# Antibody variants against a bacterial (2Fe-2S) ferredoxin domain

The target was a bacterial protein containing a (2Fe-2S) ferredoxin domain, and the sequence used may represent just one domain of it. Its site consisted mostly of loops, with a short helical stretch near the C-terminus and one residue from a strand. The binder was an antibody Fv.

Target sequence: MPKPKYHVIVCTTTRPPGNPRGSCGEKGSKELVPAFFAEMEKRELFGQILVTESSCLGPCPIGATVVVYPDGTWYKGVKPADVAEIMEEHISNGRPVKRLAIPEEMWG

Starting Fv: VH: QVQLVQSGAEVKKPGSSVKVSCKASGYTSDQYAFHWVRQAPGQGLEWIGVIYPVTDKTAYNQKFKGRATITADKSTSTAYMELSSLRSEDTAVYYCARTDFWYEDGGDYMDVWGQGTLVTVSS VL: QIQLTQSPSSLSASVGDRVTITCSASSSVSNVYWYQQKPGKAPKAWIYKTSNLESGVPSRFSGSGSGTDYTLTISSLQPEDFATYYCQQNIYVPYTFGGGTKVEIK

A model of the two together, with the target as the first chain:
Amino acid sequence: MPKPKYHVIVCTTTRPPGNPRGSCGEKGSKELVPAFFAEMEKRELFGQILVTESSCLGPCPIGATVVVYPDGTWYKGVKPADVAEIMEEHISNGRPVKRLAIPEEMWG
Amino acid sequence: QVQLVQSGAEVKKPGSSVKVSCKASGYTSDQYAFHWVRQAPGQGLEWIGVIYPVTDKTAYNQKFKGRATITADKSTSTAYMELSSLRSEDTAVYYCARTDFWYEDGGDYMDVWGQGTLVTVSS
Amino acid sequence: QIQLTQSPSSLSASVGDRVTITCSASSSVSNVYWYQQKPGKAPKAWIYKTSNLESGVPSRFSGSGSGTDYTLTISSLQPEDFATYYCQQNIYVPYTFGGGTKVEIK
């Protein structure tokens, strides 16, 4: 397998209903993986992208969380409707989607 | 380093209310959950509830629902807990504690605690 | 709600003793979290996610368990370890603590 140009990591952790921290799965993150695959096929990004489901990445309160390496861009509040924009702007054109990025001041 | 500083001790009469404050320093309040936990004299720890300032969501121990109100002021990095209709059994030390927003796996874990606020309810 | 039952509620031990504290949940939980509290002080975070020591916690402490049954062990008790230890669950609301285990010097 050729080395992927981008590695997209999607948190799919689900916690019991009513937990105030919430979870990415509760926010619909399991639908993001097929959405990414569909966009990869439509855009003919042959062998360039790996998409992986993960356990909790940390920021569940502002999930769904999606991380793109090697850039190290962490996205918050990602919905299936946002996937096309991430694929077009970040993956195809190298421009991270700023409106979804976790603000720098939230990092320690 | 993160510190949580709480308001001072209070003496209250039955039927009144108390509002305890908890000011965080070192990080913005949007990055943390604030929990409230009380401890009656010689007793264990009892969770009251939580607020997530980033989403403004709260959850309460049902025991306190209707009497406890937890709020946060993001501009001052301060959380508040108000307890109404006070009774003598509400005499306790009230702690605020925080959970790191970036905590992987599991749930909320209270990594930093305030010094506690003694609330004495007596006639 | 999930009840956490700690055993024993108190114990007396000598410096150098091996001490084991148990925390039993009324239903399966993913992890427990442990706090140390000394008299007149706020609780301190001690062990997170069942087995991970907080920064500054001596290696003589360990945690283990799964499902409903969890333990905190002190391999060789030291004078500074005399405190009350609480376990906590955080997956179901309300979050609950065990009743505490007071460790005293004999």

The site took in a loop running from Arg15 to Arg21, a second loop from Cys56 to Ile62, the strand residue Trp74, and the C-terminal segment from Ile102 to Gly108. Target residues carry no prefix here, while H: and L: mark the binder's heavy and light chains. Numbering is sequential along each chain and follows no antibody scheme.

All structures and effects on binding came from a prediction model, so they are plausible estimates at best and were never measured. Each mutant was made from, and compared with, the template, meaning the best design up to that point.

## CDR-L3 and CDR-H3 on the two target loops

With L:V93G, predicted affinity increased. The starting Fv, with L:Val93 in CDR-L3, could not be placed reliably on the target, so there were no earlier contacts to compare. In the mutant, L:Gly93 lay beside Gly18, Asn19 and Pro20 and only grazed them. Because glycine offers almost no packing surface, the benefit probably came from removing a branched side chain that crowded the target loop or restricted the shape of CDR-L3. This mutant became the template.

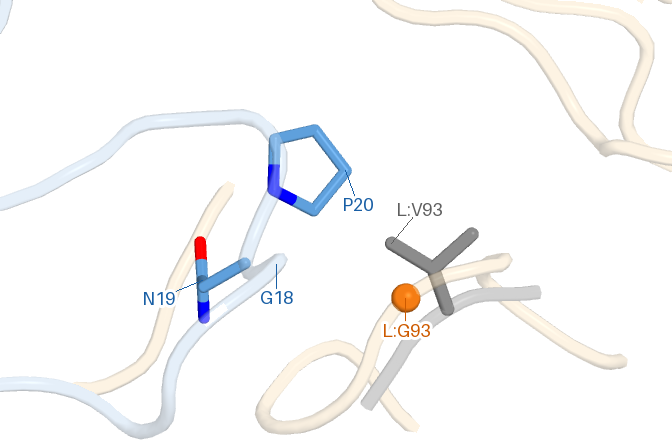
L:V93G beside Gly18, Asn19 and Pro20, with the old side chain in gray, the new residue in orange and target residues in blue. These views use one predicted model apiece and draw its polar contacts as dashes; the text goes by what most predictions agree on, which may be fewer bonds.

H:W102L left computed binding about the same, and the template was kept. In CDR-H3, H:Trp102 had rested against Pro59, Trp74 and Trp107 and hydrogen-bonded to the Met106 backbone. Leucine gave up that bond and the Trp74 contact but lay against Pro59, Met106 and Trp107. Nearby, H:Tyr103 gained contacts with Trp107 and Gly108, while H:Phe101 left Pro59. A smaller hydrophobic residue seemed adequate here, perhaps because gains and losses balanced.

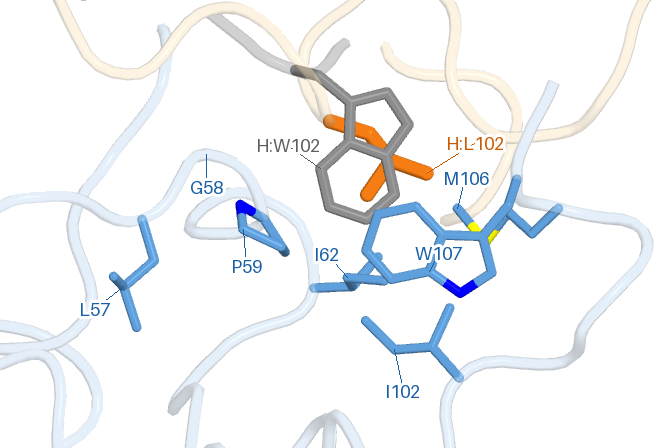
H:W102L among target residues including Pro59, Met106 and Trp107.

After L:G93S, predicted affinity held steady. Serine packed against Pro20, which glycine had only brushed, but the closer contact brought no clear advantage. The position evidently had room for a small, unbranched side chain. Glycine stayed in the template.

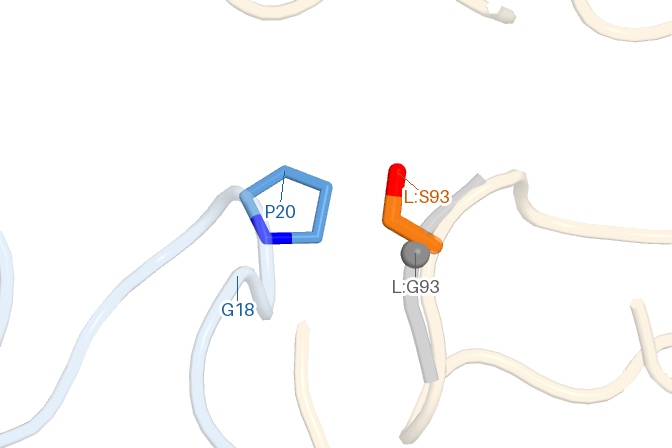
L:G93S next to Gly18 and Pro20.

L:I91R made no appreciable difference to computed binding and was not adopted. Like L:Ile91, the arginine leaned on Pro16 and hydrogen-bonded to Asn19 through its own backbone. The bond needed no particular side chain, and the hydrocarbon stem of arginine presumably stood in for isoleucine against the proline ring.

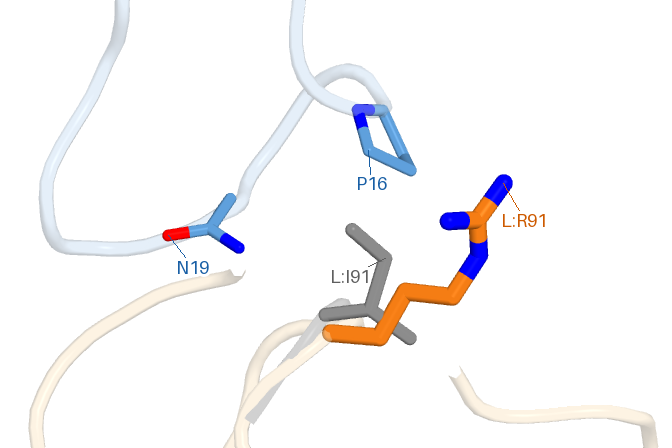
L:I91R with Pro16 and Asn19.

## Around Pro20 and Arg21

Predicted affinity was essentially unchanged by H:G107S. In CDR-H3, H:Gly107 had skimmed Arg15, Asn19 and Arg21, and serine made similarly faint contact with the two arginines. Among other small shifts, the backbone hydrogen bond of neighboring H:Gly106 moved from Asn19 to Arg21. The loop appeared able to exchange polar partners at little cost, and the template remained as it was.

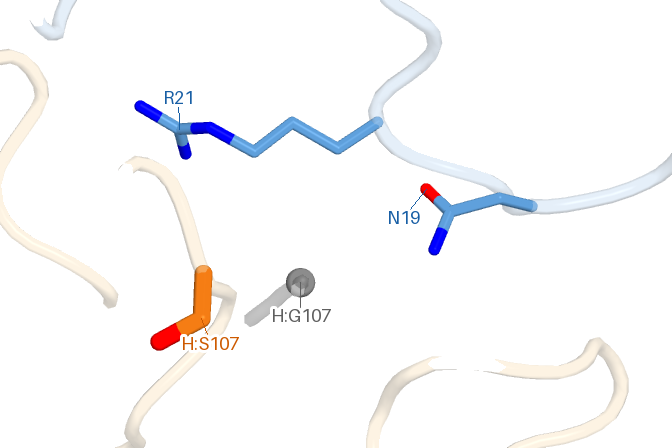
H:G107S near Asn19 and Arg21.

For H:Y52Q, computed binding stayed level. The ring of H:Tyr52 in CDR-H2 had covered both Arg21 and Pro61, whereas glutamine reached only Pro61. H:Val54 also lost its contact with Ile62. These losses carried no clear penalty, which suggested that this template did not depend on an aromatic ring there. Tyrosine was retained.

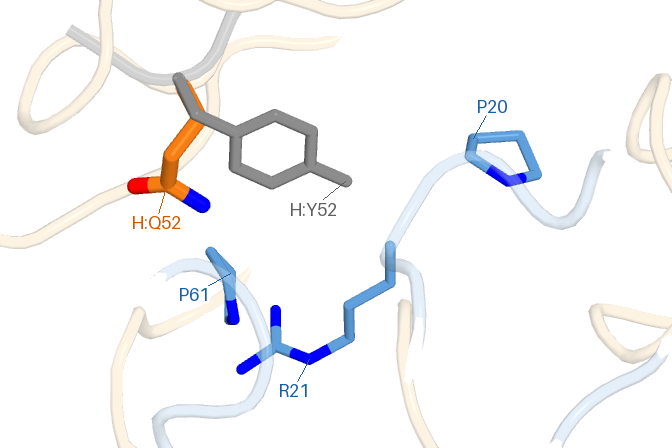
H:Y52Q with Pro20, Arg21 and Pro61.

With L:G93T, predicted affinity fell, and the mutation was dropped. Where glycine had sat lightly against Gly18, Asn19 and Pro20, threonine left the Fv without a dependable placement, as in the valine-bearing start. Threonine and valine both branch at the beta carbon, close to the backbone, while glycine and serine do not. Since serine also has a hydroxyl and was tolerated, branched bulk was a likelier cause than polarity.

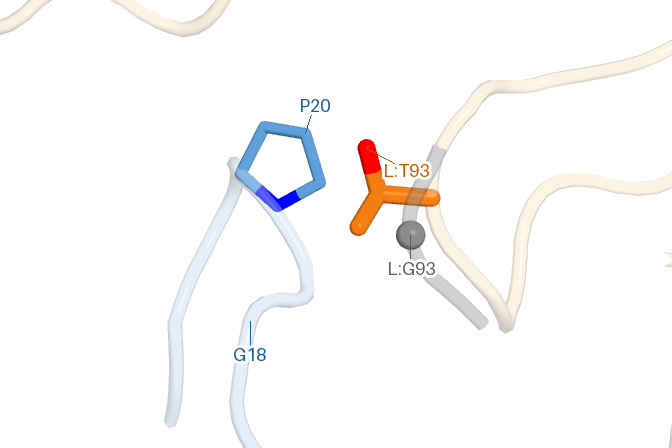
L:G93T beside Gly18 and Pro20.

H:Y103N had little effect on predicted affinity. H:Tyr103 had made only glancing contact with Arg21 and Gly58. Asparagine packed against Arg21 and formed a hydrogen bond between its backbone and that of Gly58, while H:Val54 came away from Ile62. The new bond may have merely offset the lost packing, and the mutation was not carried forward.

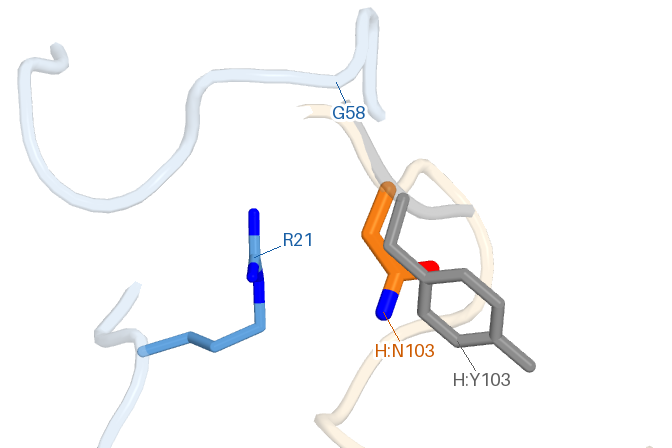
H:Y103N alongside Arg21 and Gly58.

## The Met106 and Trp107 patch and the nearby prolines

Computed binding went up with H:Q31F/Y52F/W102F, which became the template. In CDR-H1, H:Gln31 had scarcely reached Met106 and Trp107, but phenylalanine packed against both. Its neighbor H:Asp30 gained packing and a backbone-to-backbone hydrogen bond with Met106. H:Phe52 kept the tyrosine's contacts with Arg21 and Pro61 and added Pro20. H:Phe102 still met Pro59, Trp74 and Trp107, although without an indole NH it lost the bond to Met106.

Elsewhere, H:Phe101 withdrew from Ile62 and Met106, and H:Gly106 lost a bond to Arg15. Better coverage of the nonpolar methionine and tryptophan was a plausible source of the net gain, but none of the three mutations was tested alone, so none could be given the credit.

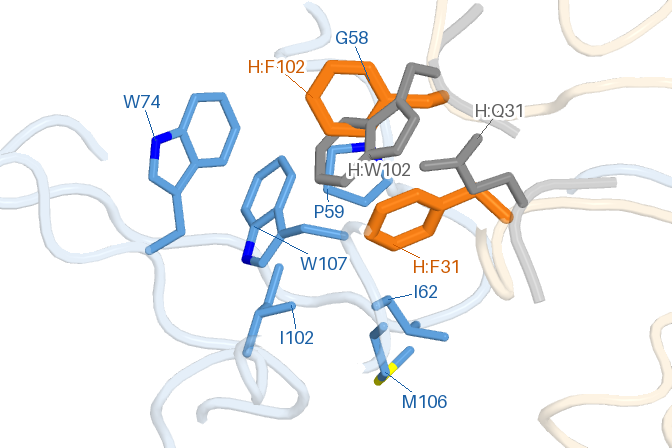
H:W102F and H:Q31F with target residues including Pro59, Trp74, Met106 and Trp107.

Predicted affinity rose with L:I91K, and lysine entered the template. Locally it did what isoleucine had done, packing against Pro16 and keeping the backbone bond to Asn19. The new contacts appeared in the other chain, where H:Ser29 met Trp107 and H:Phe31 reached Ile102. A small shift of the whole Fv was possible, but the local contacts did not explain the gain. Positive charge alone was a doubtful explanation, since arginine had been neutral here, albeit in an earlier template.

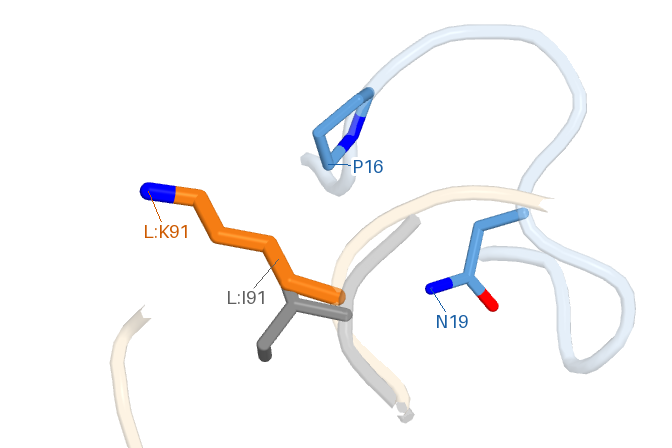
L:I91K with Pro16 and Asn19.

H:F101V caused a large decrease in predicted affinity and was rejected. H:Phe101 had linked the two target loops, packing against Pro59 and Pro61 while its backbone hydrogen-bonded to Arg21. Valine lost all of these interactions and simply rested against Arg21. Aromatic faces pair well with proline rings, and a short, branched side chain probably could not span the same surface. A new contact between H:Phe31 and Pro59 did not make up the difference.

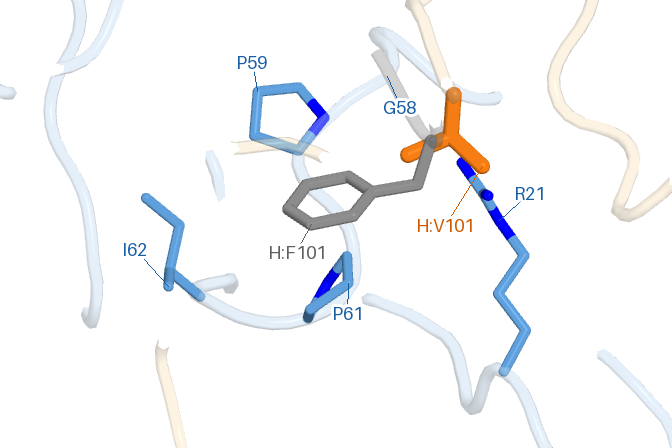
H:F101V with Arg21, Gly58, Pro59, Pro61 and Ile62.

H:A59V left computed binding where it was. Alanine and valine both touched Pro20 from this CDR-H2 position, and no other contacts changed. There was apparently space for the extra methyl groups but no reward for them, so alanine stayed.

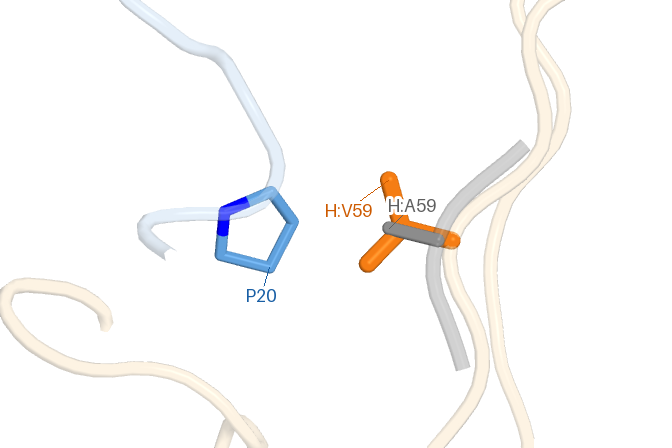
H:A59V next to Pro20.

## CDR-H1 and the target's C-terminus

With H:S29L, predicted affinity fell sharply. H:Ser29 had fitted against Trp107, whereas leucine found no stable partner on the target. H:Asp30 lost both its backbone bond and its packing with Met106, and H:Phe31 traded Ile102 for Glu105. The larger side chain probably unseated this stretch of CDR-H1, even though a hydrophobic residue might seem a natural match for tryptophan. Serine was kept.

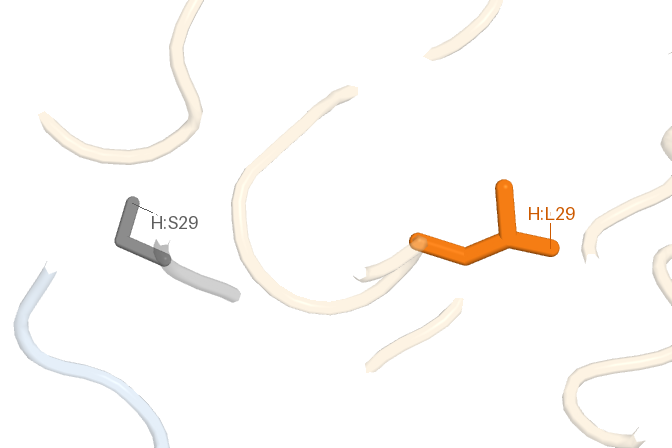
H:S29L, with the old binder laid onto the new pose and no target residue near enough to draw.

Computed binding went down steeply for H:T28L/F31L/F101I, and the template stood. H:Leu28 lost the backbone bond that threonine had made with Gly108. H:Leu31 touched only Met106, where phenylalanine had also covered Ile102 and Trp107. H:Ile101 kept the Arg21 bond and Pro61 but exchanged Pro59 for Ile62. The contacts of H:Ser29 and H:Asp30 disappeared as well. The result fitted the earlier costs of disturbing CDR-H1 and of removing the H:Phe101 ring, though the share of each mutation was unknown.

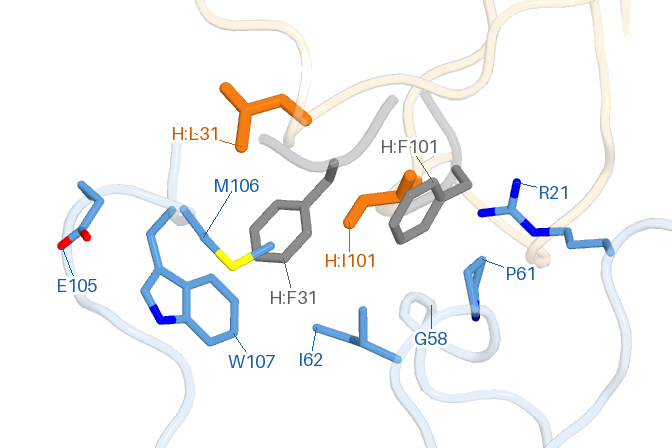
H:F101I and H:F31L with target residues including Arg21, Pro61, Ile62, Met106 and Trp107.

## CDR-H3 and the light chain along Arg15 to Arg21

Predicted affinity decreased with H:E104Q/H:D105S/L:Y95S, which was set aside. Neither H:Glu104 nor its glutamine replacement had a lasting target contact. H:Ser105 lacked the backbone bond that aspartate had made to Arg15, and L:Ser95 no longer reached Pro20, against which tyrosine had packed. Either loss could have mattered. The first illustrated that a backbone hydrogen bond can vanish when only side chains are changed, presumably through a change in loop shape.

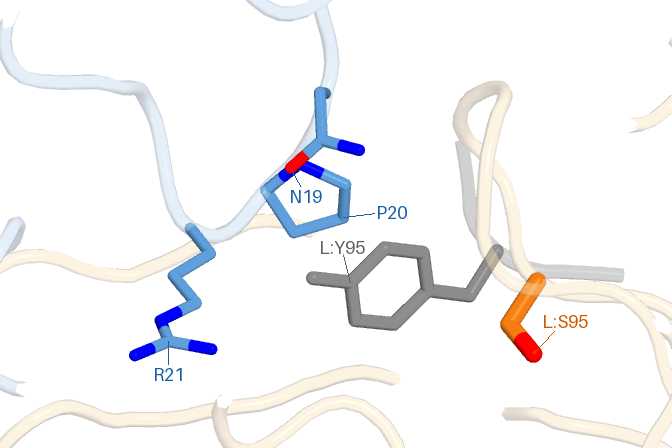
L:Y95S with Asn19, Pro20 and Arg21.

For H:D105Y/L:S30D/L:Y95N, computed binding went down, and none of the mutations was kept. H:Tyr105 lost the Arg15 bond and found nothing in its place, while L:Asn95 only grazed Pro20. In CDR-L1, neither L:Ser30 nor the new aspartate engaged the target consistently. The same two interactions had thus weakened with different replacements, which supported their importance without separating them.

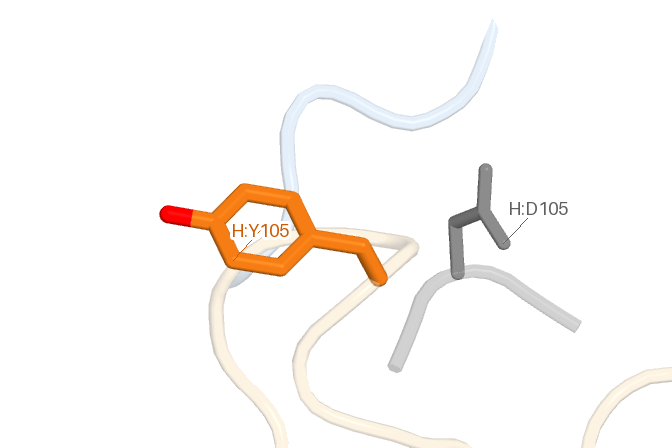
H:D105Y, with the old binder superimposed on the new pose and no target residue close enough to show.

H:A59V/H:D108E/L:Y95D brought a fall in predicted affinity and was discarded. H:Val59, neutral when tested alone, still touched Pro20. H:Asp108 had packed against Arg21 and formed a salt bridge with it, but the longer glutamate paired with Arg15 instead. L:Asp95 gave up the tyrosine's contact with Pro20 and took over the salt bridge to Arg21, while H:Phe101 lost its backbone bond to that arginine. The new charge pairs apparently did not repay what they displaced. All three mutants lacking L:Tyr95 had lower computed binding, although each also carried other mutations.

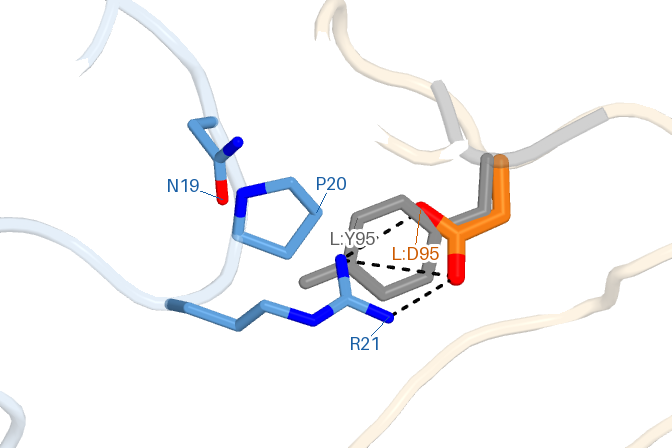
L:Y95D with Asn19, Pro20 and Arg21.

After H:G107Q, predicted affinity was much the same. Glycine had only brushed Arg21, and glutamine made no persistent target contact. Together with the earlier serine mutant, this suggested a tolerant position at the edge of the interface. The template kept glycine.

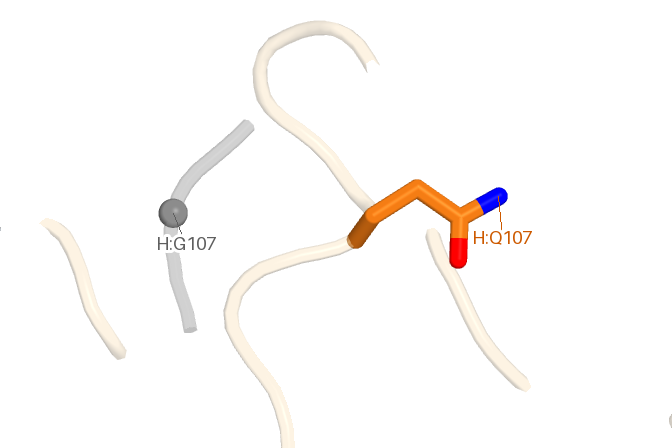
H:G107Q, with the old binder overlaid on the new pose and no target residue within drawing range.

## The whole interface

The best design combined H:Q31F/Y52F/W102F with L:I91K/V93G. Its predicted affinity was far higher than that of the start, and its interface was modelled with moderate confidence.

Final Fv: VH: QVQLVQSGAEVKKPGSSVKVSCKASGYTSDFYAFHWVRQAPGQGLEWIGVIFPVTDKTAYNQKFKGRATITADKSTSTAYMELSSLRSEDTAVYYCARTDFFYEDGGDYMDVWGQGTLVTVSS VL: QIQLTQSPSSLSASVGDRVTITCSASSSVSNVYWYQQKPGKAPKAWIYKTSNLESGVPSRFSGSGSGTDYTLTISSLQPEDFATYYCQQNKYGPYTFGGGTKVEIK

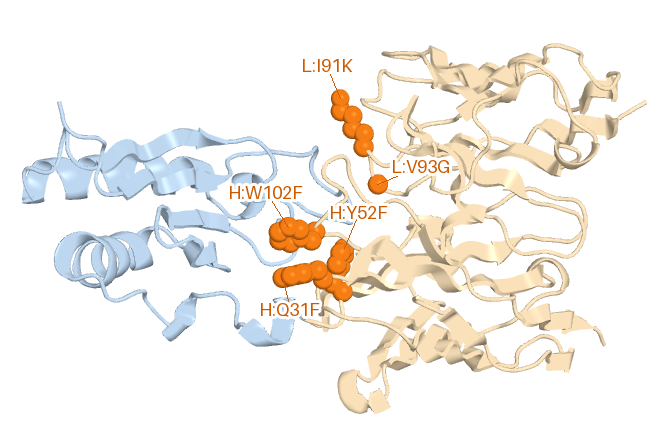
The whole final complex, with the target in pale blue, the binder in pale orange and side chains that differ from the start as orange spheres.

The predictions favored a binder that laid aromatic rings over the target's prolines and its nonpolar C-terminal patch. The clearest case was H:Phe101, on Pro59 and Pro61 with a backbone bond to Arg21. H:Phe31 on Ile102, Met106 and Trp107, and L:Tyr95 on Pro20, also appeared valuable, though that evidence came from combined mutations. H:Phe52 and H:Phe102 added packing at more forgiving positions, where an earlier template had accepted glutamine and leucine, respectively.

Small residues were preferred at two places: glycine or serine at L:93, and serine at H:29, between the backbone bonds of H:Thr28 to Gly108 and H:Asp30 to Met106. Along the Arg15 to Arg21 loop, the favored arrangement had L:Lys91 against Pro16 with its backbone bonded to Asn19, the H:Asp105 backbone bonded to Arg15, and H:Asp108 paired with Arg21.

The predictions argued against beta-branched residues at L:93, a bulky residue such as leucine at H:29, a smaller aliphatic side chain in place of H:Phe101, and combinations that gave up the L:Tyr95 contact with Pro20, even in exchange for new salt bridges.